Researcher: The target is a DUF302 domain-containing protein from Actinomycetota, possibly a single domain of it: MEAIEKFVDGDIATVEPRVREELVKRGFGVLTEIDVAATLKAKIGVERNPLKILGACNPGFANRALEADPTVALMMPCNVVLSQEGNQVRISAVDPTMMMDSPGMKALADEAVELLRAAVSAV

The starting nanobody, numbered sequentially along its chain, is: QVQLVESGGALVQPGGSLRLSCAASGFISSIAVIRWYRQAPGKEREWVAGMDVATSFPSYEDSVKGRFTISRDDARNTVYLQMNSLKPEDTAVYYCNVVTDGDYWGQGTQVTVSS

Structure prediction before any mutation:
């Protein structure tokens, strides 16, 4: 799985709005959000560096993928992960093309991945 | 299938304000993202503003931040772009776009900012 990844100066509070902006610009809404650091602190009292998971989705791509192969739901939504690493935020996303076994499905996944790569790159 | 109709474009003087409307009809229950684009003469179409429908999170191109506001009225299935402090460089055809099972576009509405 080829990773989409970029390091951006700053903290998650200033980087996340930029990530959301670049996703919206490219037709992705954020369906789910997990603040991992806040959750671990609340549940078990553990302090850790900020880590947030955003579940990005373009419904057209999602619907076409599910029609072709419903098991792609295991890879949905496309997670975009923001991890605080010192004075930088590591932005990473999964590339789902490894799960595609037909030319049509692979072409769809490639289109979605290129939009996600462009969004991460533009942050 | 979604149909979009923009309105509200006009000729205004620099510093003026306009509100653009985008009325959506058809199968609109799955709209994920709403966007405004513009295209000036001789230029490529450029993104201006967008909104993540689920969260109402708005985003703006840098040159319009603080001057333009995207909003919506769900009861009327209408999206708005409030444009304040208009400048001659805002002159363009403005297009509404929604993302559902694909991209849907309106016909555009002309905004002209001139003395």
């Amino acid at each position: 799985m080829e990773a989409i990844e970029k390091f951006v100066d700053g903290d998650i509070a200033t980087v996340e709005p930029r990530v959301r902006e670049e996703l919206v610009k490219r037709g992705f809404g954020v369906l789910t959000e997990i603040d991992v650091a806040a959750t671990l602190k609340a549940k078990i009292g553990v302090e850790r560096n900020p880590l947030k998971i955003l579940g990005a989705c373009n419904p057209g791509f999602a619907n076409r993928a599910l029609e072709a192969d419903p098991t792609v739901a295991l890879m949905m939504p496309c997670n975009v992960v923001l991890s605080q690493e010192g004075n930088q935020v590591r932005i990473s996303a999964v590339d789902p093309t490894m799960m595609m076994d037909s030319p049509g499905m692979k072409a769809l996944a490639d289109e979605a991945v290129e939009l996600l790569r462009a969004a991460v790159s533009a942050v | 299938q979604v149909q979009l109709v923009e309105s509200g474009g006009a000729l205004v003087q620099p510093g003026g304000s306009l509100r653009l409307s985008c009325a959506a009809s058809g199968f609109i229950s799955s709209i994920a993202v709403i966007r405004w684009y513009r295209q000036a003469p001789g230029k490529e179409r450029e993104w201006v503003a967008g909104m993540d429908v689920a969260t109402s999170f708005p985003s703006y191109e840098d040159s319009v931040k603080g001057r333009f506001t995207i909003s919506r009225d769900d009861a009327r299935n209408t999206v708005y772009l409030q444009m304040n402090s208009l400048k001659p460089e805002d002159t363009a055809v403005y297009y509404c776009n929604v993302v559902t099972d694909g991209d849907y576009w309106g016909q555009g509405t002309q905004v002209t900012v001139s003395s």

All structures here are models, and the binding effects estimated from them have not been tested experimentally.

What does F57W do in the binder's CDR2?

Modeller: Predicted binding is reduced. Both rings lie against P17 and R20 on a target helix, so the larger indole gains no new partner. The contacts don't explain the loss, and the starting design remains the current lead.

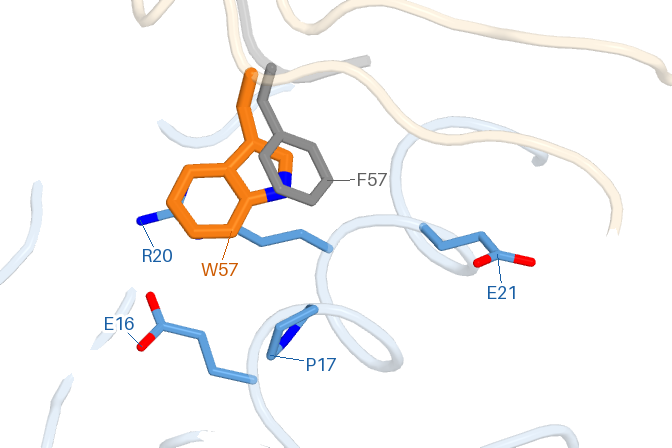
F57W near target E16, P17, R20 and E21, with the old side chain gray, the new one orange and target residues blue. In every panel, a dashed line is a polar contact in that particular model; a bond that most other predictions lack is treated as absent in the text.

Researcher: What about M51L, also in CDR2?

Modeller: Predicted binding is essentially unchanged, so M51 stays. Methionine and leucine are both hydrophobic, and each only grazes target V24.

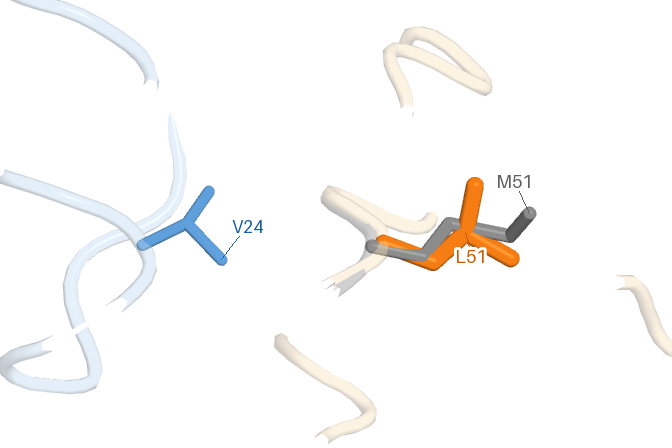
M51L beside target V24.

Researcher: And its neighbor, with G50L?

Modeller: That variant is far inferior by the score. G50 just brushes target V24, and with leucine the complex cannot be modelled reliably. Glycine has no side chain, so it may allow a close approach that leucine obstructs.

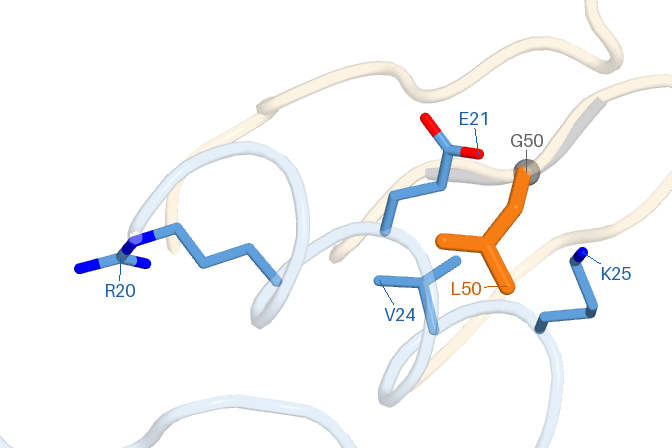
G50L overlaid on the earlier pose, with target R20, E21, V24 and K25.

Researcher: Suppose G50L comes with R35K in CDR1 and S59Y in CDR2.

Modeller: Predicted binding is greatly reduced, with no dependable pose. In the current lead, R35 rests against target V24 and hydrogen-bonds to the backbone of target K25, while S59 meets target E21. G50L alone causes a similar drop, so we can't judge the other two replacements here.

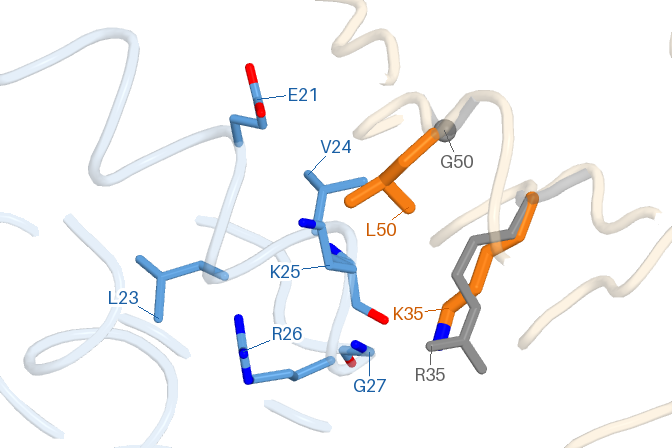
R35K and G50L overlaid on the earlier pose, with target E21 and L23 through G27.

Researcher: How does S59H fare by itself?

Modeller: It is about level by the score and isn't kept. Histidine reaches target R20 and V24 as well as E21, and binder Y37 gains a hydrogen bond to the target K25 backbone. However, binder F57 loses target P17 and R20, so the gains and losses may cancel.

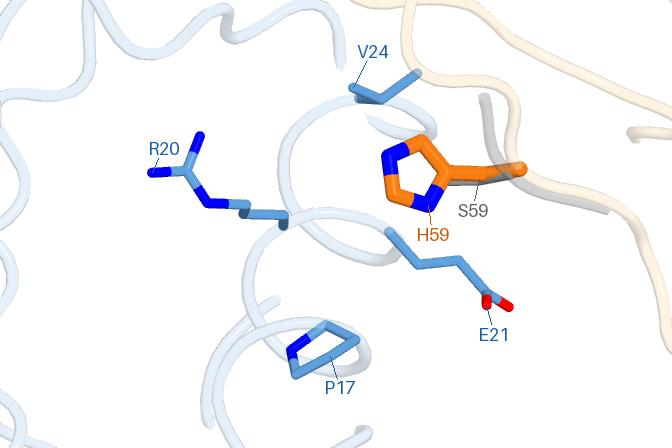
S59H with target P17, R20, E21 and V24.

Researcher: What happens with G50P plus V99S and D101V in CDR3?

Modeller: Predicted binding is sharply reduced, and the binder's placement becomes uncertain. Beforehand, V99 sits against target G27 and D101 skims target G60. Serine gives up nonpolar surface, valine removes a charge and proline constrains the backbone at 50, but their effects can't be separated.

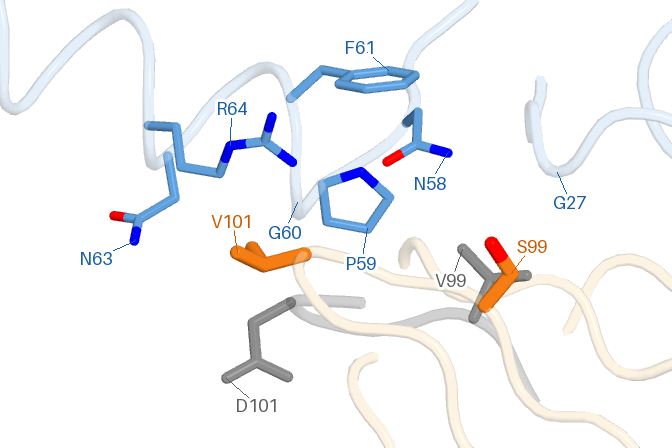
V99S and D101V overlaid on the earlier pose, with target G27, N58 through F61, N63 and R64.

Researcher: And V33F in CDR1, together with G50D and S59T?

Modeller: This is also far inferior by the score, without a trustworthy pose. V33 normally nestles against target V24, G27 and F28. Phenylalanine might crowd that patch, or aspartate might put a charge beside nonpolar V24. Threonine's effect near target E21 is unknown.

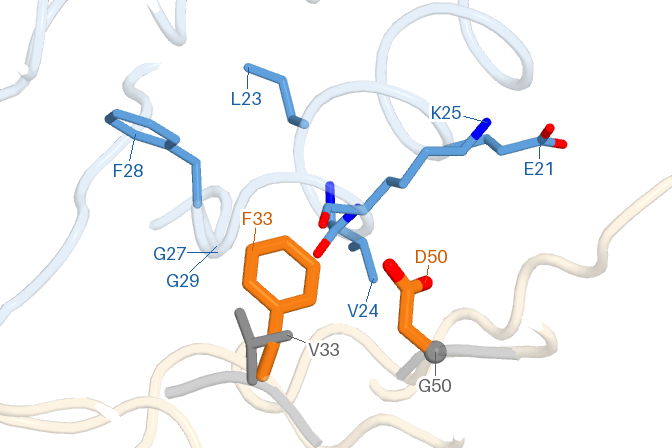
V33F and G50D overlaid on the earlier pose, with target E21, L23 through K25 and G27 through G29.

Researcher: What does T100S do in CDR3?

Modeller: Predicted binding is improved, and this becomes the current lead. The backbone-to-backbone hydrogen bond with target G60 survives the loss of threonine's methyl group. In CDR1, binder I31 gains contact with target L31 and P59, while binder A32 eases away from P59. The smaller side chain may let the loops settle differently.

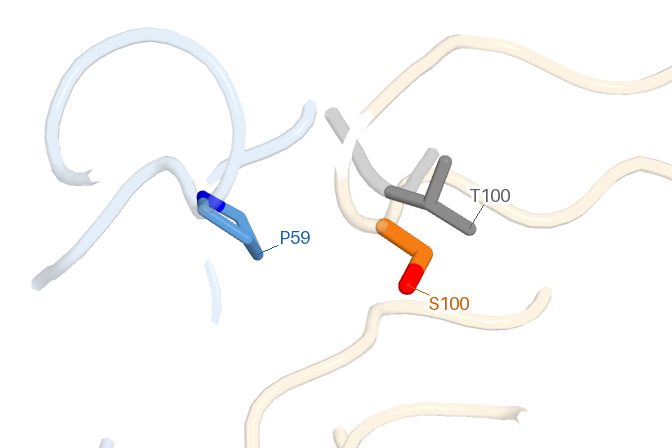
T100S near target P59.

Researcher: From there, what about R35M?

Modeller: Predicted binding is greatly reduced, and no reliable pose emerges. In the current lead, R35 touches target V24 and hydrogen-bonds to the backbone of both V24 and K25. Methionine is long but cannot donate side-chain hydrogen bonds, which probably accounts for the loss.

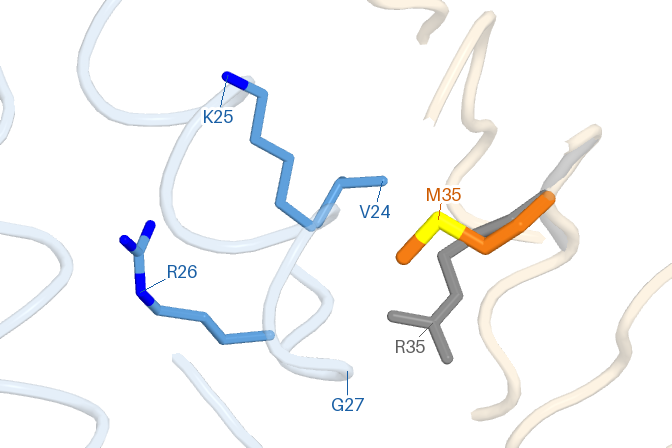
R35M overlaid on the earlier pose, with target V24 through G27.

Researcher: And R35K combined with I31M and S100A?

Modeller: By the score, it is far inferior. Binder M31 still meets target L31 and P59, A100 keeps the backbone bond to target G60, and S59 gains target V24. K35 keeps the bond to target K25 but loses V24. Lysine may be an incomplete substitute for arginine's broad guanidinium group, though this variant doesn't isolate it.

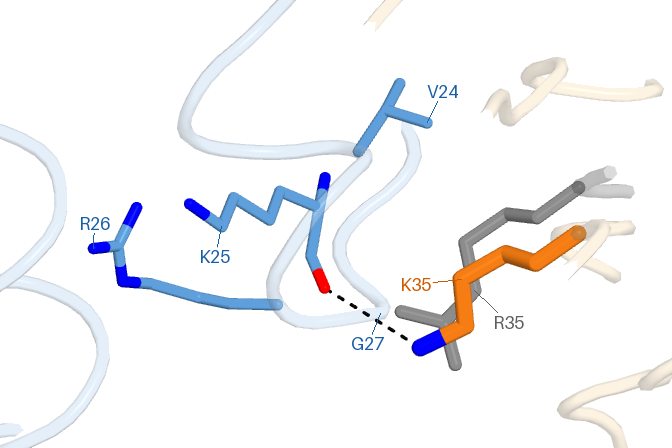
R35K with target V24 through G27.

Researcher: How about I31V, R35Y and F57Y?

Modeller: Predicted binding is heavily reduced, leaving the pose unresolved. Valine shortens the side chain facing target L31 and P59, and Y57 adds a hydroxyl to the ring by target P17 and R20. Given R35M, losing arginine's backbone bonds is a plausible cause, but any of the three could contribute.

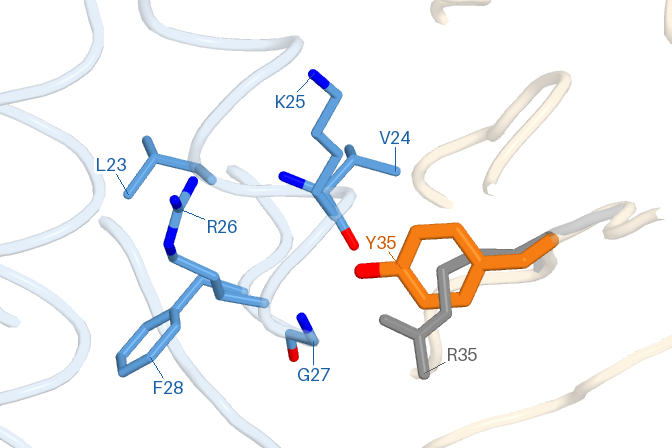
R35Y overlaid on the earlier pose, with target L23 through F28.

Researcher: What comes of V99I in CDR3?

Modeller: It is superior by the score and becomes the current lead. V99 now only skims target G27, N58 and P59, whereas isoleucine sits firmly against G27 and P59. Its extra carbon seems to fill a small gap, although binder V33 loses target V24.

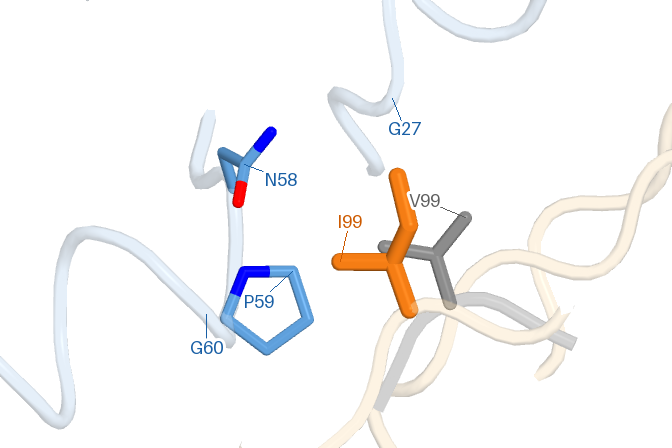
V99I with target G27, N58, P59 and G60.

Researcher: Now take V33I with G102Y and D103E in CDR3.

Modeller: Predicted binding is improved, and all three enter the current lead. I33 keeps target G27 and F28 and adds P59. G102 has no lasting contact, but tyrosine lies against target R64 and hydrogen-bonds to target E67, a good match for a ring with a hydroxyl. Neither acid at 103 engages the target steadily. Elsewhere, binder F57 reaches target E21 and S59 bonds to its backbone. No single replacement can be credited.

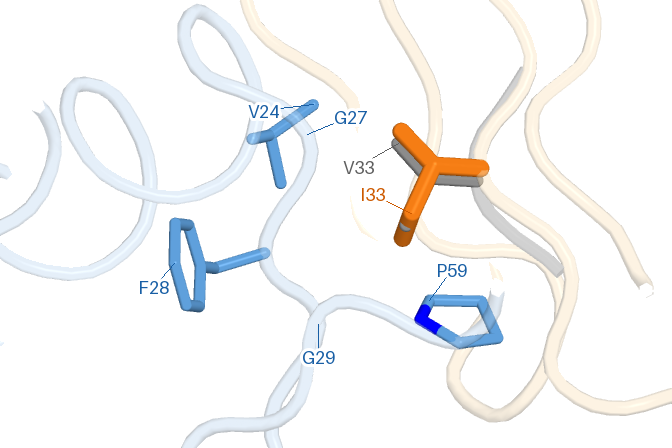
V33I with target V24, G27, F28, G29 and P59.

Researcher: What does S59R do?

Modeller: Predicted binding is strongly reduced. Arginine touches target E21 without forming a salt bridge, and serine's backbone bond to E21 and contact with target V24 disappear. Binder F57 loses target P17 and E21, and binder D62 comes near the like-charged E21. The long side chain may unsettle its neighbors.

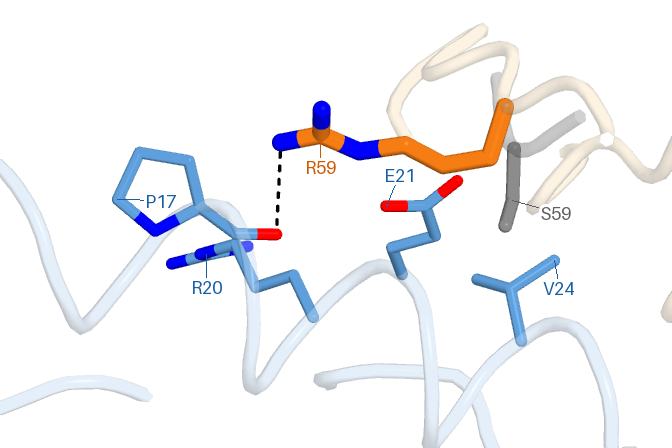
S59R with target P17, R20, E21 and V24.

Researcher: And I33Q?

Modeller: Far inferior by the score, with no convincing pose. I33 covers target G27, F28 and P59, and glutamine's polar amide probably suits that largely nonpolar patch poorly.

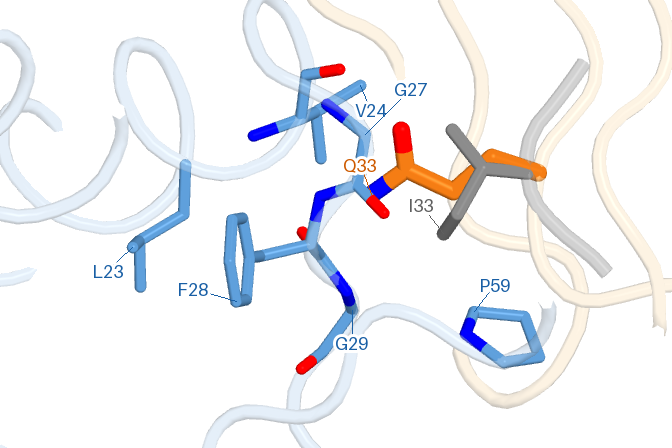
I33Q overlaid on the earlier pose, with target L23, V24, G27 through G29 and P59.

Researcher: What about S59G?

Modeller: Predicted binding is about unchanged, so serine stays. Glycine only brushes target E21, giving up serine's hydrogen bond and its contact with target V24. The backbone of binder Y60 bonds to E21 instead, which may compensate.

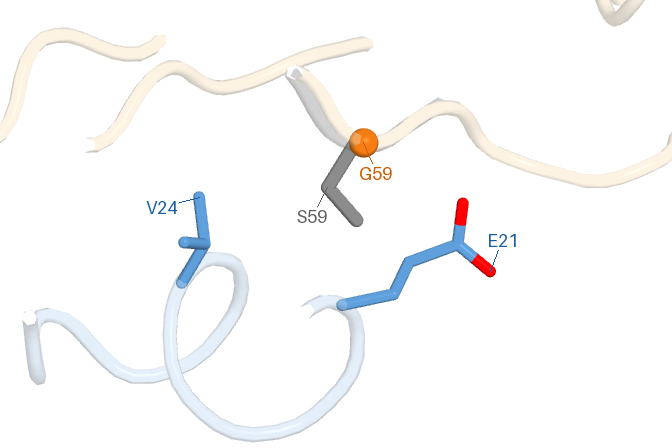
S59G with target E21 and V24.

Researcher: And A32F, F57Y and S100N together?

Modeller: Predicted binding is greatly reduced. Where A32 grazes target P59, phenylalanine spreads across target G29, L31, C57 and P59. Yet binder I31 loses target L31 and P59, and I33 loses P59. Binder Y57 keeps only target R20, and N100 loses the backbone bond to target G60. New contacts from binder I33 and R35 to target V24, and from W47 to target E21, apparently don't compensate. F32 may displace its neighbors, but the cause isn't isolated.

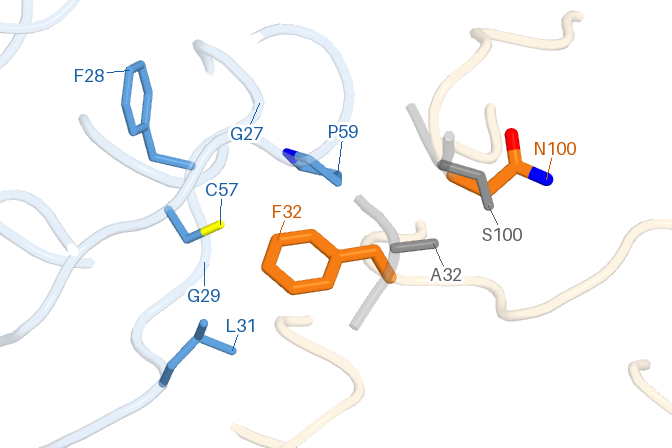
A32F and S100N with target G27 through G29, L31, C57 and P59.

Researcher: Which design is best overall?

Modeller: The one carrying V33I, V99I, T100S, G102Y and D103E. It is far superior to the start by the score, and its interface is predicted with confidence.

Its sequence is: QVQLVESGGALVQPGGSLRLSCAASGFISSIAIIRWYRQAPGKEREWVAGMDVATSFPSYEDSVKGRFTISRDDARNTVYLQMNSLKPEDTAVYYCNVISDYEYWGQGTQVTVSS

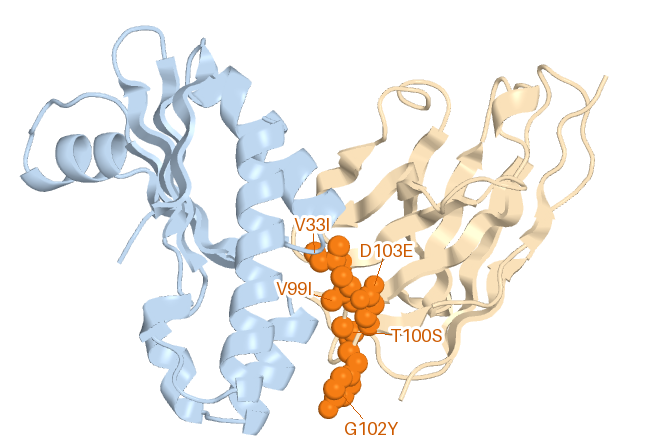
The final complex, with the target pale blue, the binder pale orange and side chains that differ from the start as orange spheres.

Researcher: What does this target want from a binder?

Modeller: The predictions favor medium-sized hydrophobic side chains around target P59. Binder I33 and I99 both meet it and target G27, while I31 bridges it to target L31.

They also favor hydrogen bonds to the target's backbone: R35 to K25, D52 to V30, and the main chain of a small S100 to G60. Binder F57 covers target P17, R20 and E21. In the framework, W47 rests against target K25, and K65 forms a salt bridge with target E21, despite lying near the like-charged R18. On the other helix, binder D101 bonds to target N63, and Y102 engages R64 and E67.

The models argue against replacing binder R35 or G50, or using glutamine at 33, tryptophan at 57 or arginine at 59, although 59 tolerates glycine and histidine. A replacement that adds contacts of its own should be judged by whether its neighbors keep theirs.